# Mutating a nanobody against a Brevibacillus ABA sandwich protein

The target is a phage ABA sandwich domain-containing protein from Brevibacillus, possibly a single domain of it: MTEQQIIETLATKVMGWEKRDLQELDYWYHDGKVICRRGNWNPLQNKADAWMIVKKLEQEFDAVCLMKEGEEWRFYVGRYDADEYEATAPTAQEAICNVAIKAVEATE

The starting binder is a 116-residue nanobody: QVQLQESGGGLVQPGGSLRLSCAASGDVSRIFNMGWYRQSPGKQRELVATITRSGRTRHVYSVKGRFTISRENAKNAWYLQMNSLKPEDTGVYYCHAILRGFDQSWGQGTQVTVSS

Co-folded model of the target and the binder:
């Protein structure tokens, strides 16, 4: 997947957002509200954007853990029914996004 | 509250074996994922192996085939069998639990020294 494909999958399938164009401007939209410009949200690079994903995953999973392990980061989510996903990456943002992608793809 | 207590560390010659134990107490129903970590002198703490609630294991490449993580549910205990030990395996070994919510627990560590 390209970086843009990952971001759009996270926005639509994890956050539940939809694309809207308003007066030639591109937005993410949810529950009758504009969330942000589509180019201004990048959880692969921006920590605050990645944290929005963590908060969403906390609603769906029973355990959530982000850890720094040497030069890499590990992110883990798990349910009591033994569903669990984890990833390691050079940045916390990438580890978070990689786990979120795995979780969404497993439910498809 | 979950408490973890390691045991079984010690001195061993290269090629030897040790078995580390981790006993969990308190609200052990909160445990989702257990792991063994190690910290070698002058280095950051690093993952060695993990085991899930369903029993799936993962070992880092440097210990694959030599170390085996396992558990004994009846005793709330986890183990790390370490075979074919090398001087590079020397360090403090920690038991770690990922808990319900955003919580985690660490043991105090047990020293493993591999030298002639």
């Amino acid at each position: 997947m390209t970086e843009q494909q990952i971001i759009e999958t996270l926005a639509t399938k994890v956050m539940g957002w939809e694309k809207r164009d308003l007066q030639e401007l591109d937005y993410w939209y949810h529950d009758g509200k504009v969330i942000c410009r589509r180019g201004n949200w990048n959880p692969l690079q921006n920590k605050a954007d990645a944290w929005m994903i963590v908060k969403k995953l906390e609603q769906e999973f029973d355990a959530v853990c982000l850890m720094k392990e040497g030069e890499e980061w590990r992110f883990y989510v798990g349910r009591y029914d033994a569903d669990e996903y984890e990833a390691t990456a050079p940045t916390a943002q990438e580890a978070i996004c990689n786990v979120a992608i795995k979780a969404v793809e497993a439910t498809e | 509250q979950v408490q973890l207590q390691e045991s079984g560390g010690g001195l061993v010659q290269p090629g030897g074996s040790l078995r580390l134990s981790c006993a969990a107490s308190g609200d052990v129903s909160r445990i989702f994922n257990m792991g063994w970590y190690r910290q070698s002198p002058g280095k950051q703490r690093e993952l060695v192996a993990t085991i899930t609630r369903s029993g799936r294991t993962r070992h880092v490449y440097s210990v694959k085939g030599r170390f085996t993580i396992s558990r004994e549910n009846a005793k709330n205990a986890w183990y790390l069998q370490m075979n074919s030990l090398k001087p590079e395996d020397t360090g403090v070994y920690y038991c770690h639990a990922i808990l319900r919510g955003f919580d985690q627990s660490w043991g105090q560590g047990t020293q493993v020294t591999v030298s002639s």

The site is mostly strand, running across target residues Asp62 to Glu86 and their connecting loops, with a helix alongside. It mixes nonpolar and aromatic side chains (Cys65, Met67, Tyr76, Tyr80) with charged ones (Asp62, Arg74, Glu84, Glu86). Numbering is sequential along each chain, with no antibody scheme. All structures and binding changes here are computed, not measured.

## 1. Phe32Leu and Arg56Leu

In the binder's CDR1, Phe32 lies against target Asp62, Ala63 and Gly78 to Tyr80, while Arg56 in CDR2 makes a salt bridge with target Glu84. With both leucines installed, the binder is predicted to prove inferior. The mutant has no reliable pose; losing either the broad ring or the charge pair could be responsible.

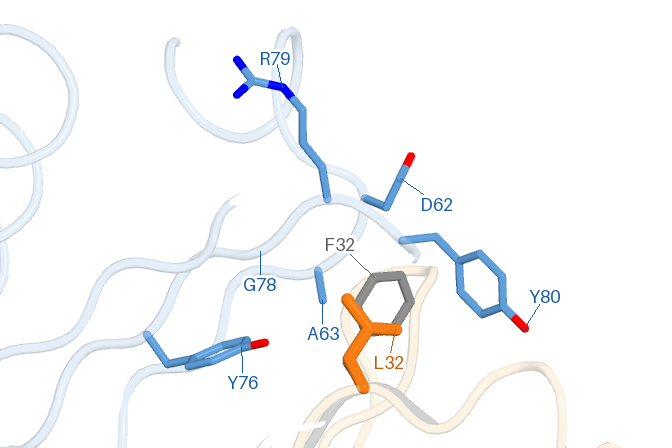
Phe32Leu near target Asp62, Ala63 and Tyr80, with the old side chain gray, the new one orange and target residues blue. The close-ups each come from a single predicted structure, whose polar contacts are dashed; the discussion ignores those that don't recur across predictions.

## 2. Ser54Arg, Ile98Phe and Gly101Leu

Ser54 grazes target Ala82. In CDR3, Ile98 rests on target Cys65 and Tyr76, and Gly101 makes backbone-to-backbone hydrogen bonds with target Asp62 and Val64. Given these mutations, the mutant is expected to fall far short of the starting design. Its placement is uncertain, and added bulk in CDR3 is a plausible cause.

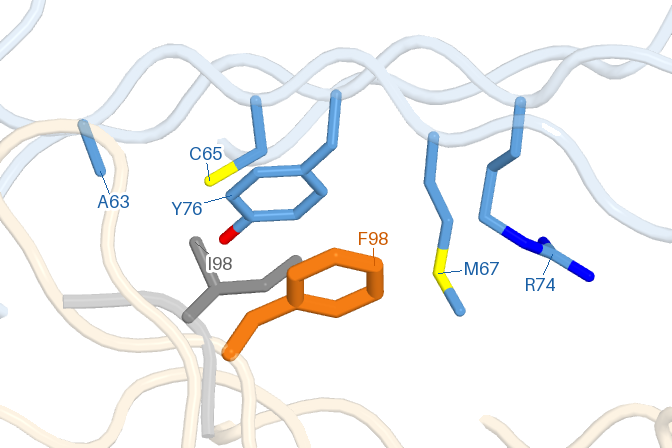
Ile98Phe among target Cys65, Met67 and Tyr76.

## 3. Arg53Trp, Phe102Leu and Gln104Val

Arg53 leans on target Tyr80, Phe102 meets Glu58 on the target helix, and Gln104 brushes target Cys65 and Met67. The predicted call is worse. No convincing complex emerges, so the effects cannot be separated.

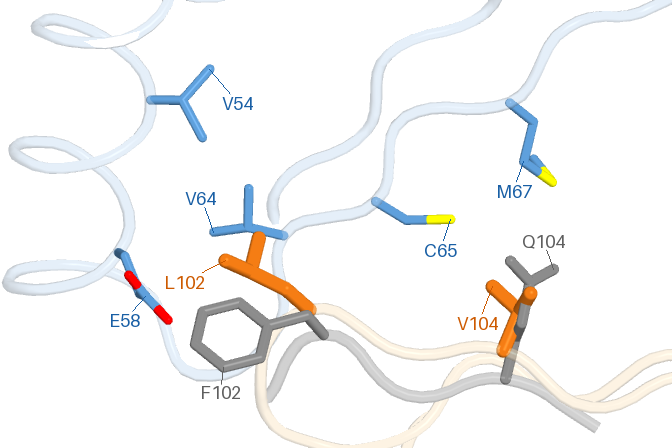
Phe102Leu and Gln104Val with target Glu58, Val64, Cys65 and Met67.

## 4. His96Leu

His96, at the base of CDR3, sits against target Met67. Predicted binding drops sharply with leucine here, and the pose becomes unreliable. Leucine would seem a reasonable partner for methionine, so this contact does not explain the loss; the histidine's flat shape or polarity may matter.

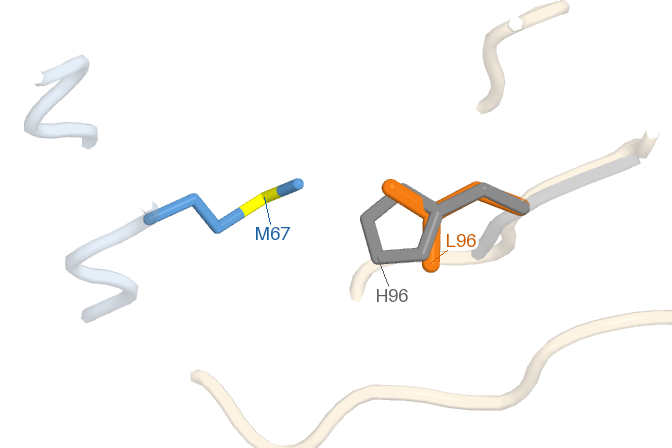
His96Leu beside target Met67, superimposed on the earlier design's pose.

## 5. Ser29Asn, Arg100Tyr and Gly101Tyr

Ser29 skims target Tyr80, Arg100 lies against that tyrosine and hydrogen-bonds to it, and Gly101 pairs with the target backbone. With these mutations installed, the binder is predicted to be far inferior. It finds no dependable position, possibly because two neighboring rings distort CDR3.

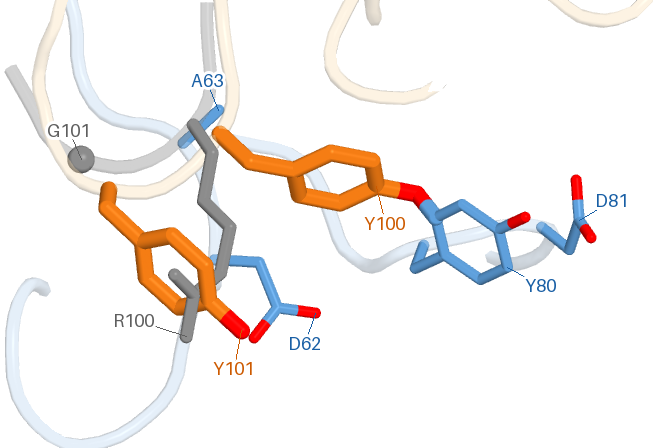
Arg100Tyr and Gly101Tyr near target Asp62, Ala63 and Tyr80.

## 6. Asn33Val and Thr52Asn

Asn33 hydrogen-bonds to target Arg74 and touches Tyr76, while Thr52 rests against target Glu84. The mutant is expected to surpass the starting design, and it becomes the best design so far.

Val33 keeps the Tyr76 contact, and Asn52 gains a hydrogen bond to Glu84, an amide donor suiting the carboxylate. Both position 33 and the binder's framework Tyr37 lose their hydrogen bonds to Arg74, which therefore seem dispensable. Either mutation could supply the gain.

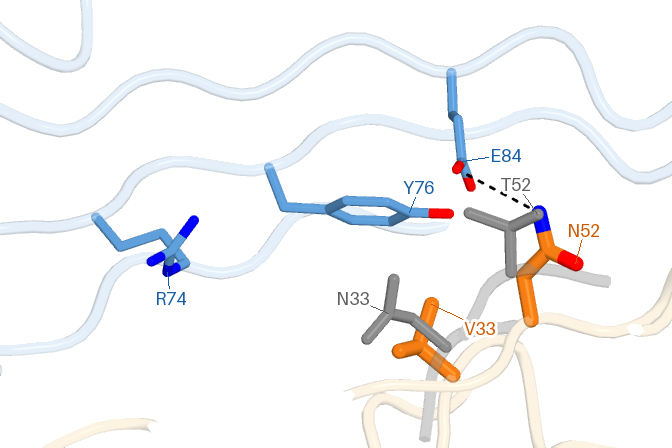
Asn33Val and Thr52Asn with target Arg74, Tyr76 and Glu84.

## 7. Ser29Phe, Val33Thr and Phe102Ile

Ser29 is at the fringe by target Tyr80, and Val33 touches target Tyr76. Phe102 now nestles among target Trp51, Val54, Glu58 and Val64. The predicted call is worse.

Thr33 hydrogen-bonds to Tyr76 and Gln104 to the backbone of target Leu66, but Phe29 finds no lasting partner. Ile102 no longer reaches Val54, and Tyr37 loses target Met67. The lost nonpolar packing may outweigh the new polar bonds.

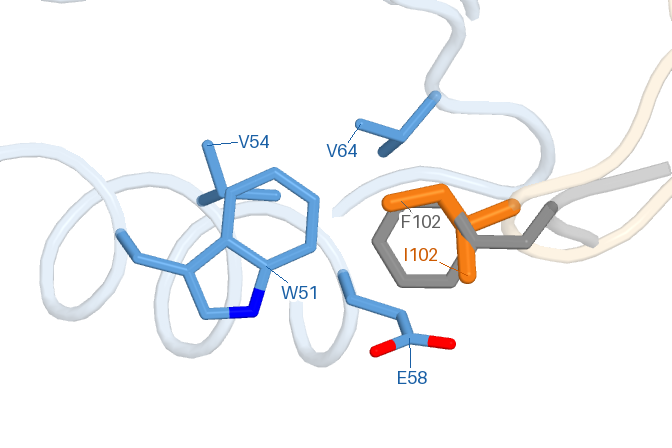
Phe102Ile among target Trp51, Val54, Glu58 and Val64.

## 8. Asn52Ala, Ile98Val and Gly101Tyr

Asn52 bonds to target Glu84, Ile98 covers target Cys65 and Tyr76, and Gly101 lies along the target backbone. Predicted binding drops steeply, with no trustworthy pose. The mutant removes a donor, shortens a packing residue and replaces the glycine, and any of these might hurt.

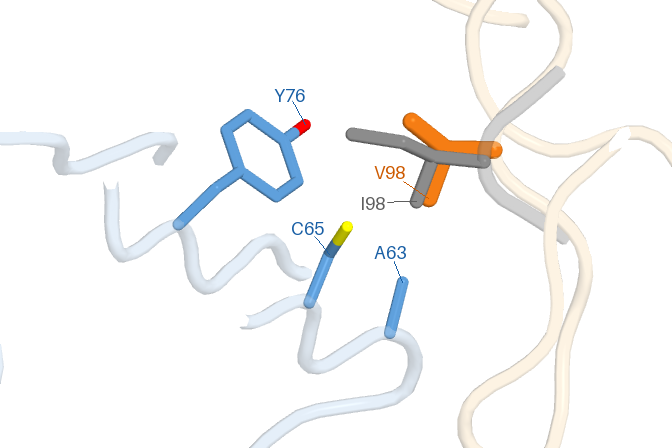
Ile98Val by target Ala63, Cys65 and Tyr76.

## 9. Ile98Phe

Here only Ile98, the binder's contact with target Cys65 and Tyr76, changes. The mutant is expected to fall far short of the best design so far, and it cannot be placed with confidence. A rigid ring probably fits poorly in the space that isoleucine occupies, which may also have contributed in mutant 2.

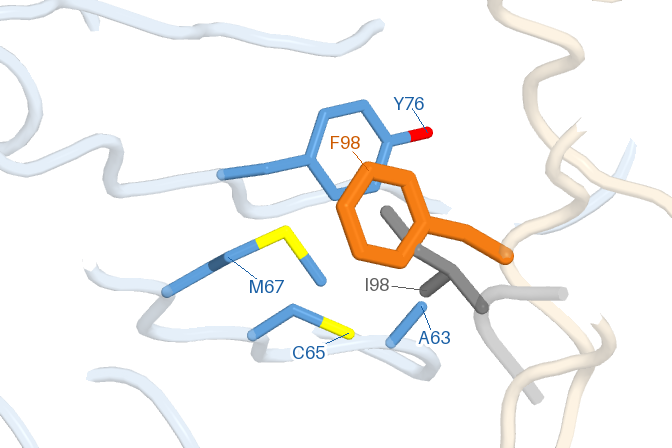
Ile98Phe with target Ala63, Cys65, Met67 and Tyr76.

## 10. Phe32Val and His96Glu

Phe32 spans the target surface from Asp62 to Tyr80, and His96 adjoins target Met67. With valine and glutamate installed, the binder is predicted to prove much inferior. The pose is unresolved. Valine would cover less surface, and glutamate would put a charge against methionine; both are plausible costs.

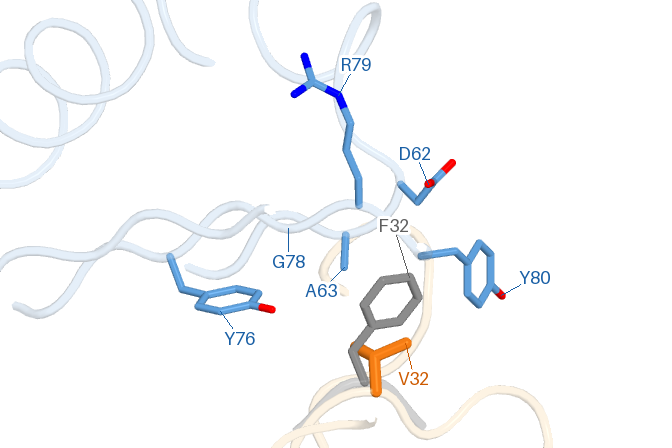
Phe32Val near target Asp62, Tyr76 and Tyr80, superimposed on the earlier design's pose.

## 11. Leu99Met and Gln104Asn

Leu99 only grazes target Ala63, while Gln104 now rests on target Cys65. The predicted call is worse. Met99 remains marginal, and Asn104 only just reaches Cys65. The shorter amide may be the cause, though the contact changes are small.

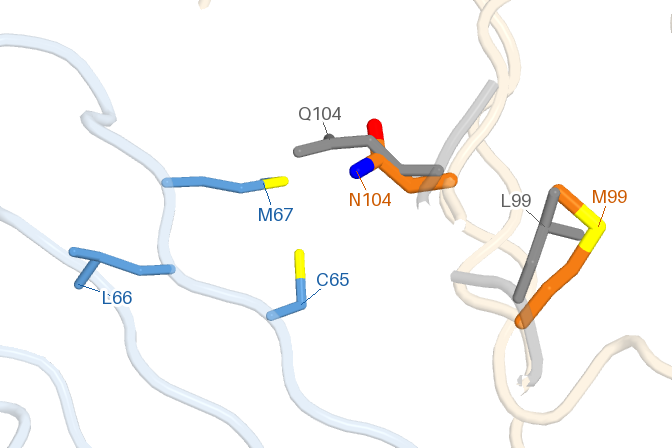
Gln104Asn and Leu99Met with target Cys65, Leu66 and Met67.

## 12. Phe32Tyr, Val33Arg and Ser54Arg

Phe32 lies between target Asp62 and Tyr80, Val33 touches target Tyr76, and Ser54 has no persistent contact. Predicted binding rises, and this mutant becomes the best design so far.

Tyr32 retains most of the ring's packing and adds a hydrogen bond to Asp62. Arg33 still lies on Tyr76 and forms a salt bridge with target Glu86, despite the like charge of target Arg74 nearby. Arg54 reaches target Ala82. Offering donors and positive charge to the target's acids probably helps, but no single mutation can take the credit.

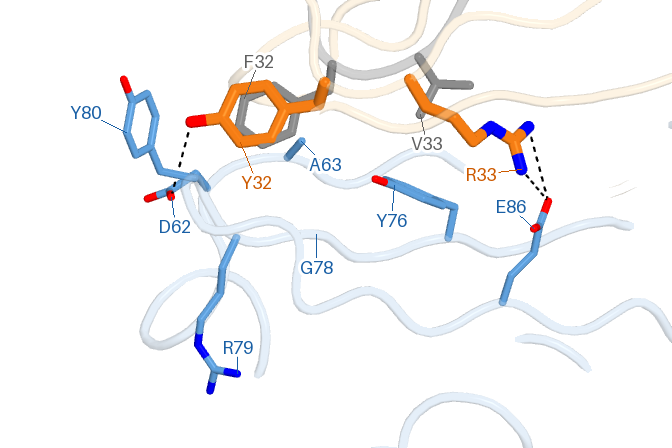
Phe32Tyr and Val33Arg with target Asp62, Tyr76, Tyr80 and Glu86.

## 13. Gly101Phe

Gly101 still pairs its backbone with target Asp62 and Val64. With phenylalanine installed, the binder is predicted to prove far inferior.

The Asp62 bond survives, but the Val64 bond goes and neighboring Phe102 loses target Trp51. A new salt bridge from Arg100 to Asp62 does not compensate. Glycine probably allows a close approach or backbone conformation that a large side chain disturbs.

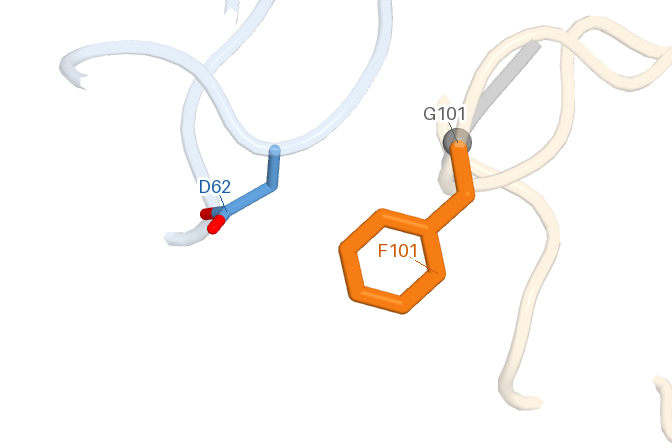
Gly101Phe beside target Asp62.

## 14. Arg33Glu, Arg58Phe and Gly101Ile

Arg33 bridges to target Glu86, the binder's Arg58 lightly touches the same acid, and Gly101 holds the backbone pairing. The mutant is expected to fall far short of the best design so far. No credible pose results. Glu33 could be repelled by Glu86, although replacing the glycine might be enough by itself.

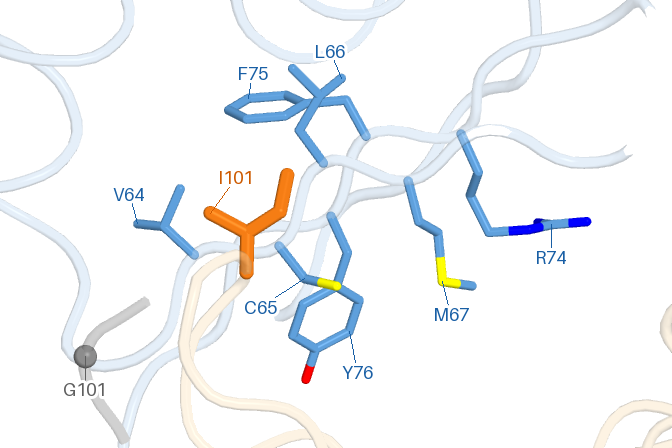
Gly101Ile with target Val64 to Met67 and Arg74 to Tyr76, superimposed on the earlier design's pose.

## 15. Phe102Trp

Phe102 occupies the patch formed by target Trp51, Val54, Glu58 and Val64. The predicted call for tryptophan is better, making this the best design so far.

Trp102 keeps all those contacts and adds a hydrogen bond to Glu58. Indole seems well suited to a greasy patch with an acidic edge, offering both a broad ring and an NH donor. This time the gain belongs to one mutation.

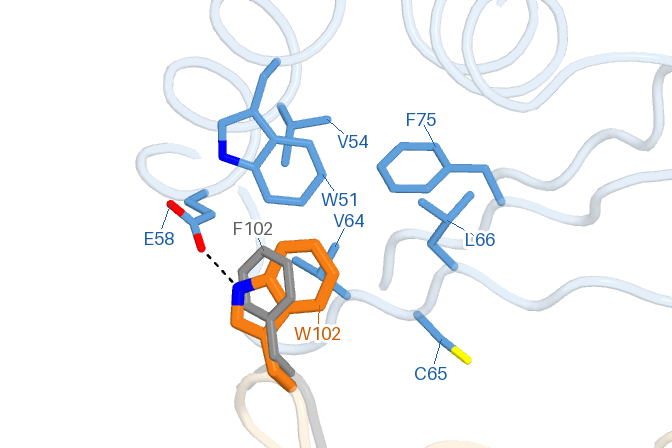
Phe102Trp among target Trp51, Val54, Glu58 and Val64.

## 16. Arg33Phe and Arg58Lys

Both binder arginines now form salt bridges with target Glu86, and Arg33 also touches target Tyr76. Predicted binding drops sharply.

Lys58 preserves its bridge, whereas Phe33 keeps only the Tyr76 contact. Tyr32 also loses its bond to target Asp62, though Trp102 picks up target Cys65. The missing polar links are the likely cost, and relieving the repulsion from target Arg74 does not make up for them.

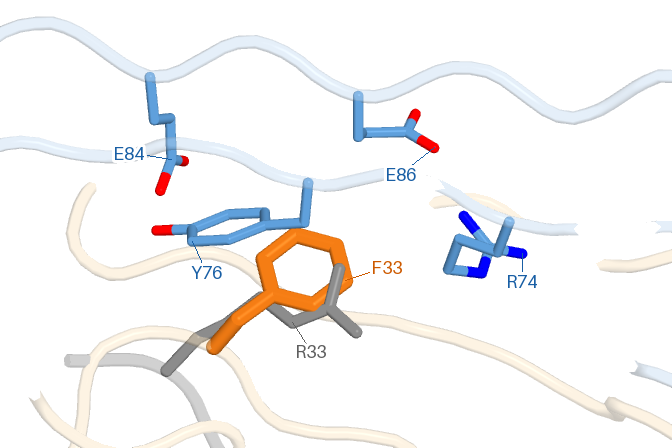
Arg33Phe near target Arg74, Tyr76, Glu84 and Glu86.

## 17. Ser29Met

Ser29 makes no consistent contact with the target. With methionine installed, the binder is predicted to prove about equivalent, and the serine stays. Met29 shows a backbone hydrogen bond to target Tyr80, apparently worth little at the edge of the interface.

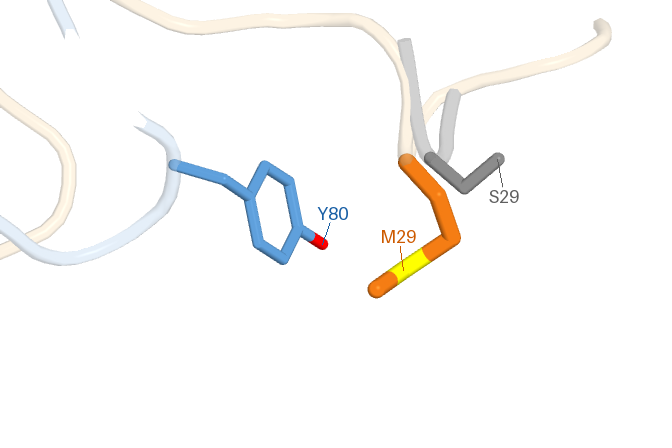
Ser29Met beside target Tyr80.

## 18. Arg54His and Gly101Lys

Arg54 rests on target Ala82 and now hydrogen-bonds to the backbone of Asp81, while Gly101 pairs with target Asp62 and Val64. The mutant is expected to fall short of the best design so far.

His54 only skims its partners, Tyr32 loses its Asp62 bond, and Trp102 gains target Cys65. Lys101 keeps the backbone pairing, so glycine is not strictly required for it. The loss may instead reflect histidine's shorter reach or the disturbance at Tyr32.

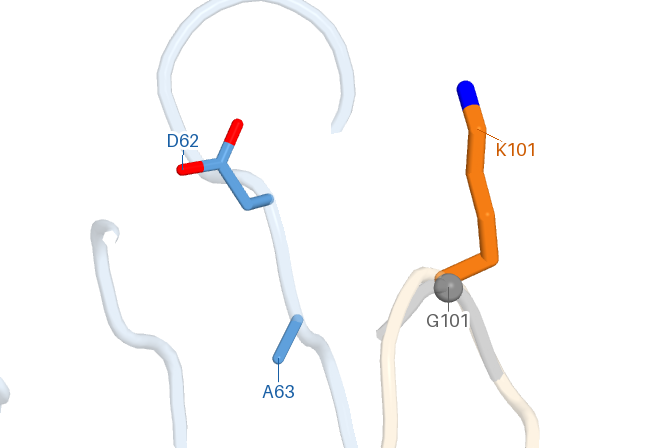
Gly101Lys near target Asp62 and Ala63.

## 19. Ser29Leu

Ser29 again starts without a regular target partner. The predicted call is no real difference, so serine is retained. Leu29 just brushes target Tyr80, consistent with a peripheral position.

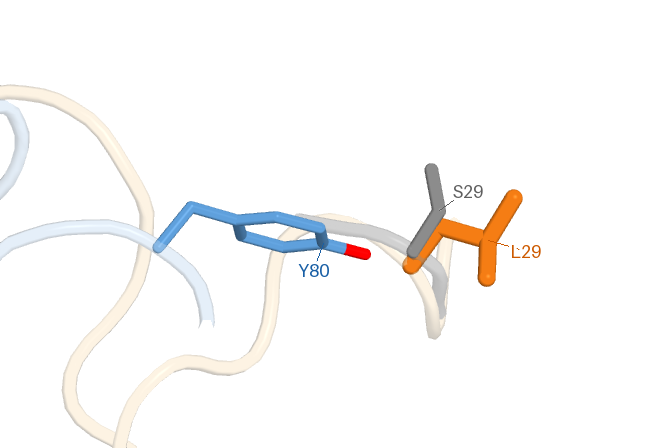
Ser29Leu beside target Tyr80.

## What this target wants

The best design overall is mutant 15, which carries Phe32Tyr, Asn33Arg, Thr52Asn, Ser54Arg and Phe102Trp. It is predicted to bind far better than the start, with a confidently modelled interface.

Its sequence is: QVQLQESGGGLVQPGGSLRLSCAASGDVSRIYRMGWYRQSPGKQRELVATINRRGRTRHVYSVKGRFTISRENAKNAWYLQMNSLKPEDTGVYYCHAILRGWDQSWGQGTQVTVSS

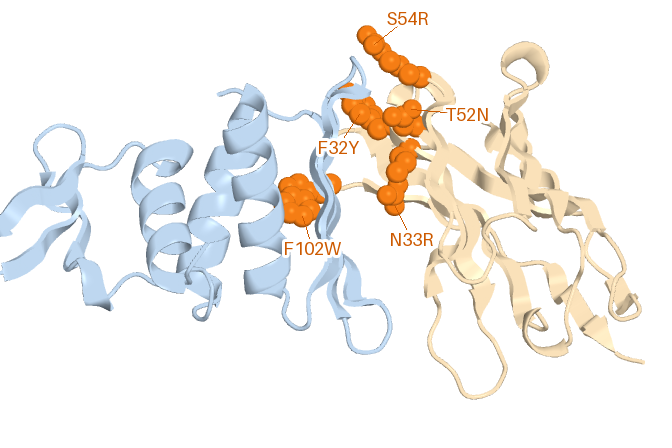
The final complex, with the target pale blue, the binder pale orange and side chains that differ from the start as orange spheres.

The predictions favor a closely fitted CDR3: His96 against target Met67, Ile98 on Cys65 and Tyr76, Gly101 along the backbone of Asp62 and Val64, and Trp102 against the helix, bonded to Glu58. The binder's framework Tyr37 and Trp106 also cover Met67.

Around this core, they favor side chains that complement the target's acids: Tyr32 for Asp62, Asn52 for Glu84, and Arg33 and Arg58 for Glu86. Arg53 and Arg54 reach the target's Tyr80 to Ala82 stretch. Evidence for these positions is less direct, because they only change in combination.

The clearest things to avoid in the binder are leucine at 96, phenylalanine at 98 and a bulky replacement for Gly101. Smaller aliphatic residues at 32 or 102 also fare poorly in the combinations tried, while methionine or leucine at 29 offers no predicted gain.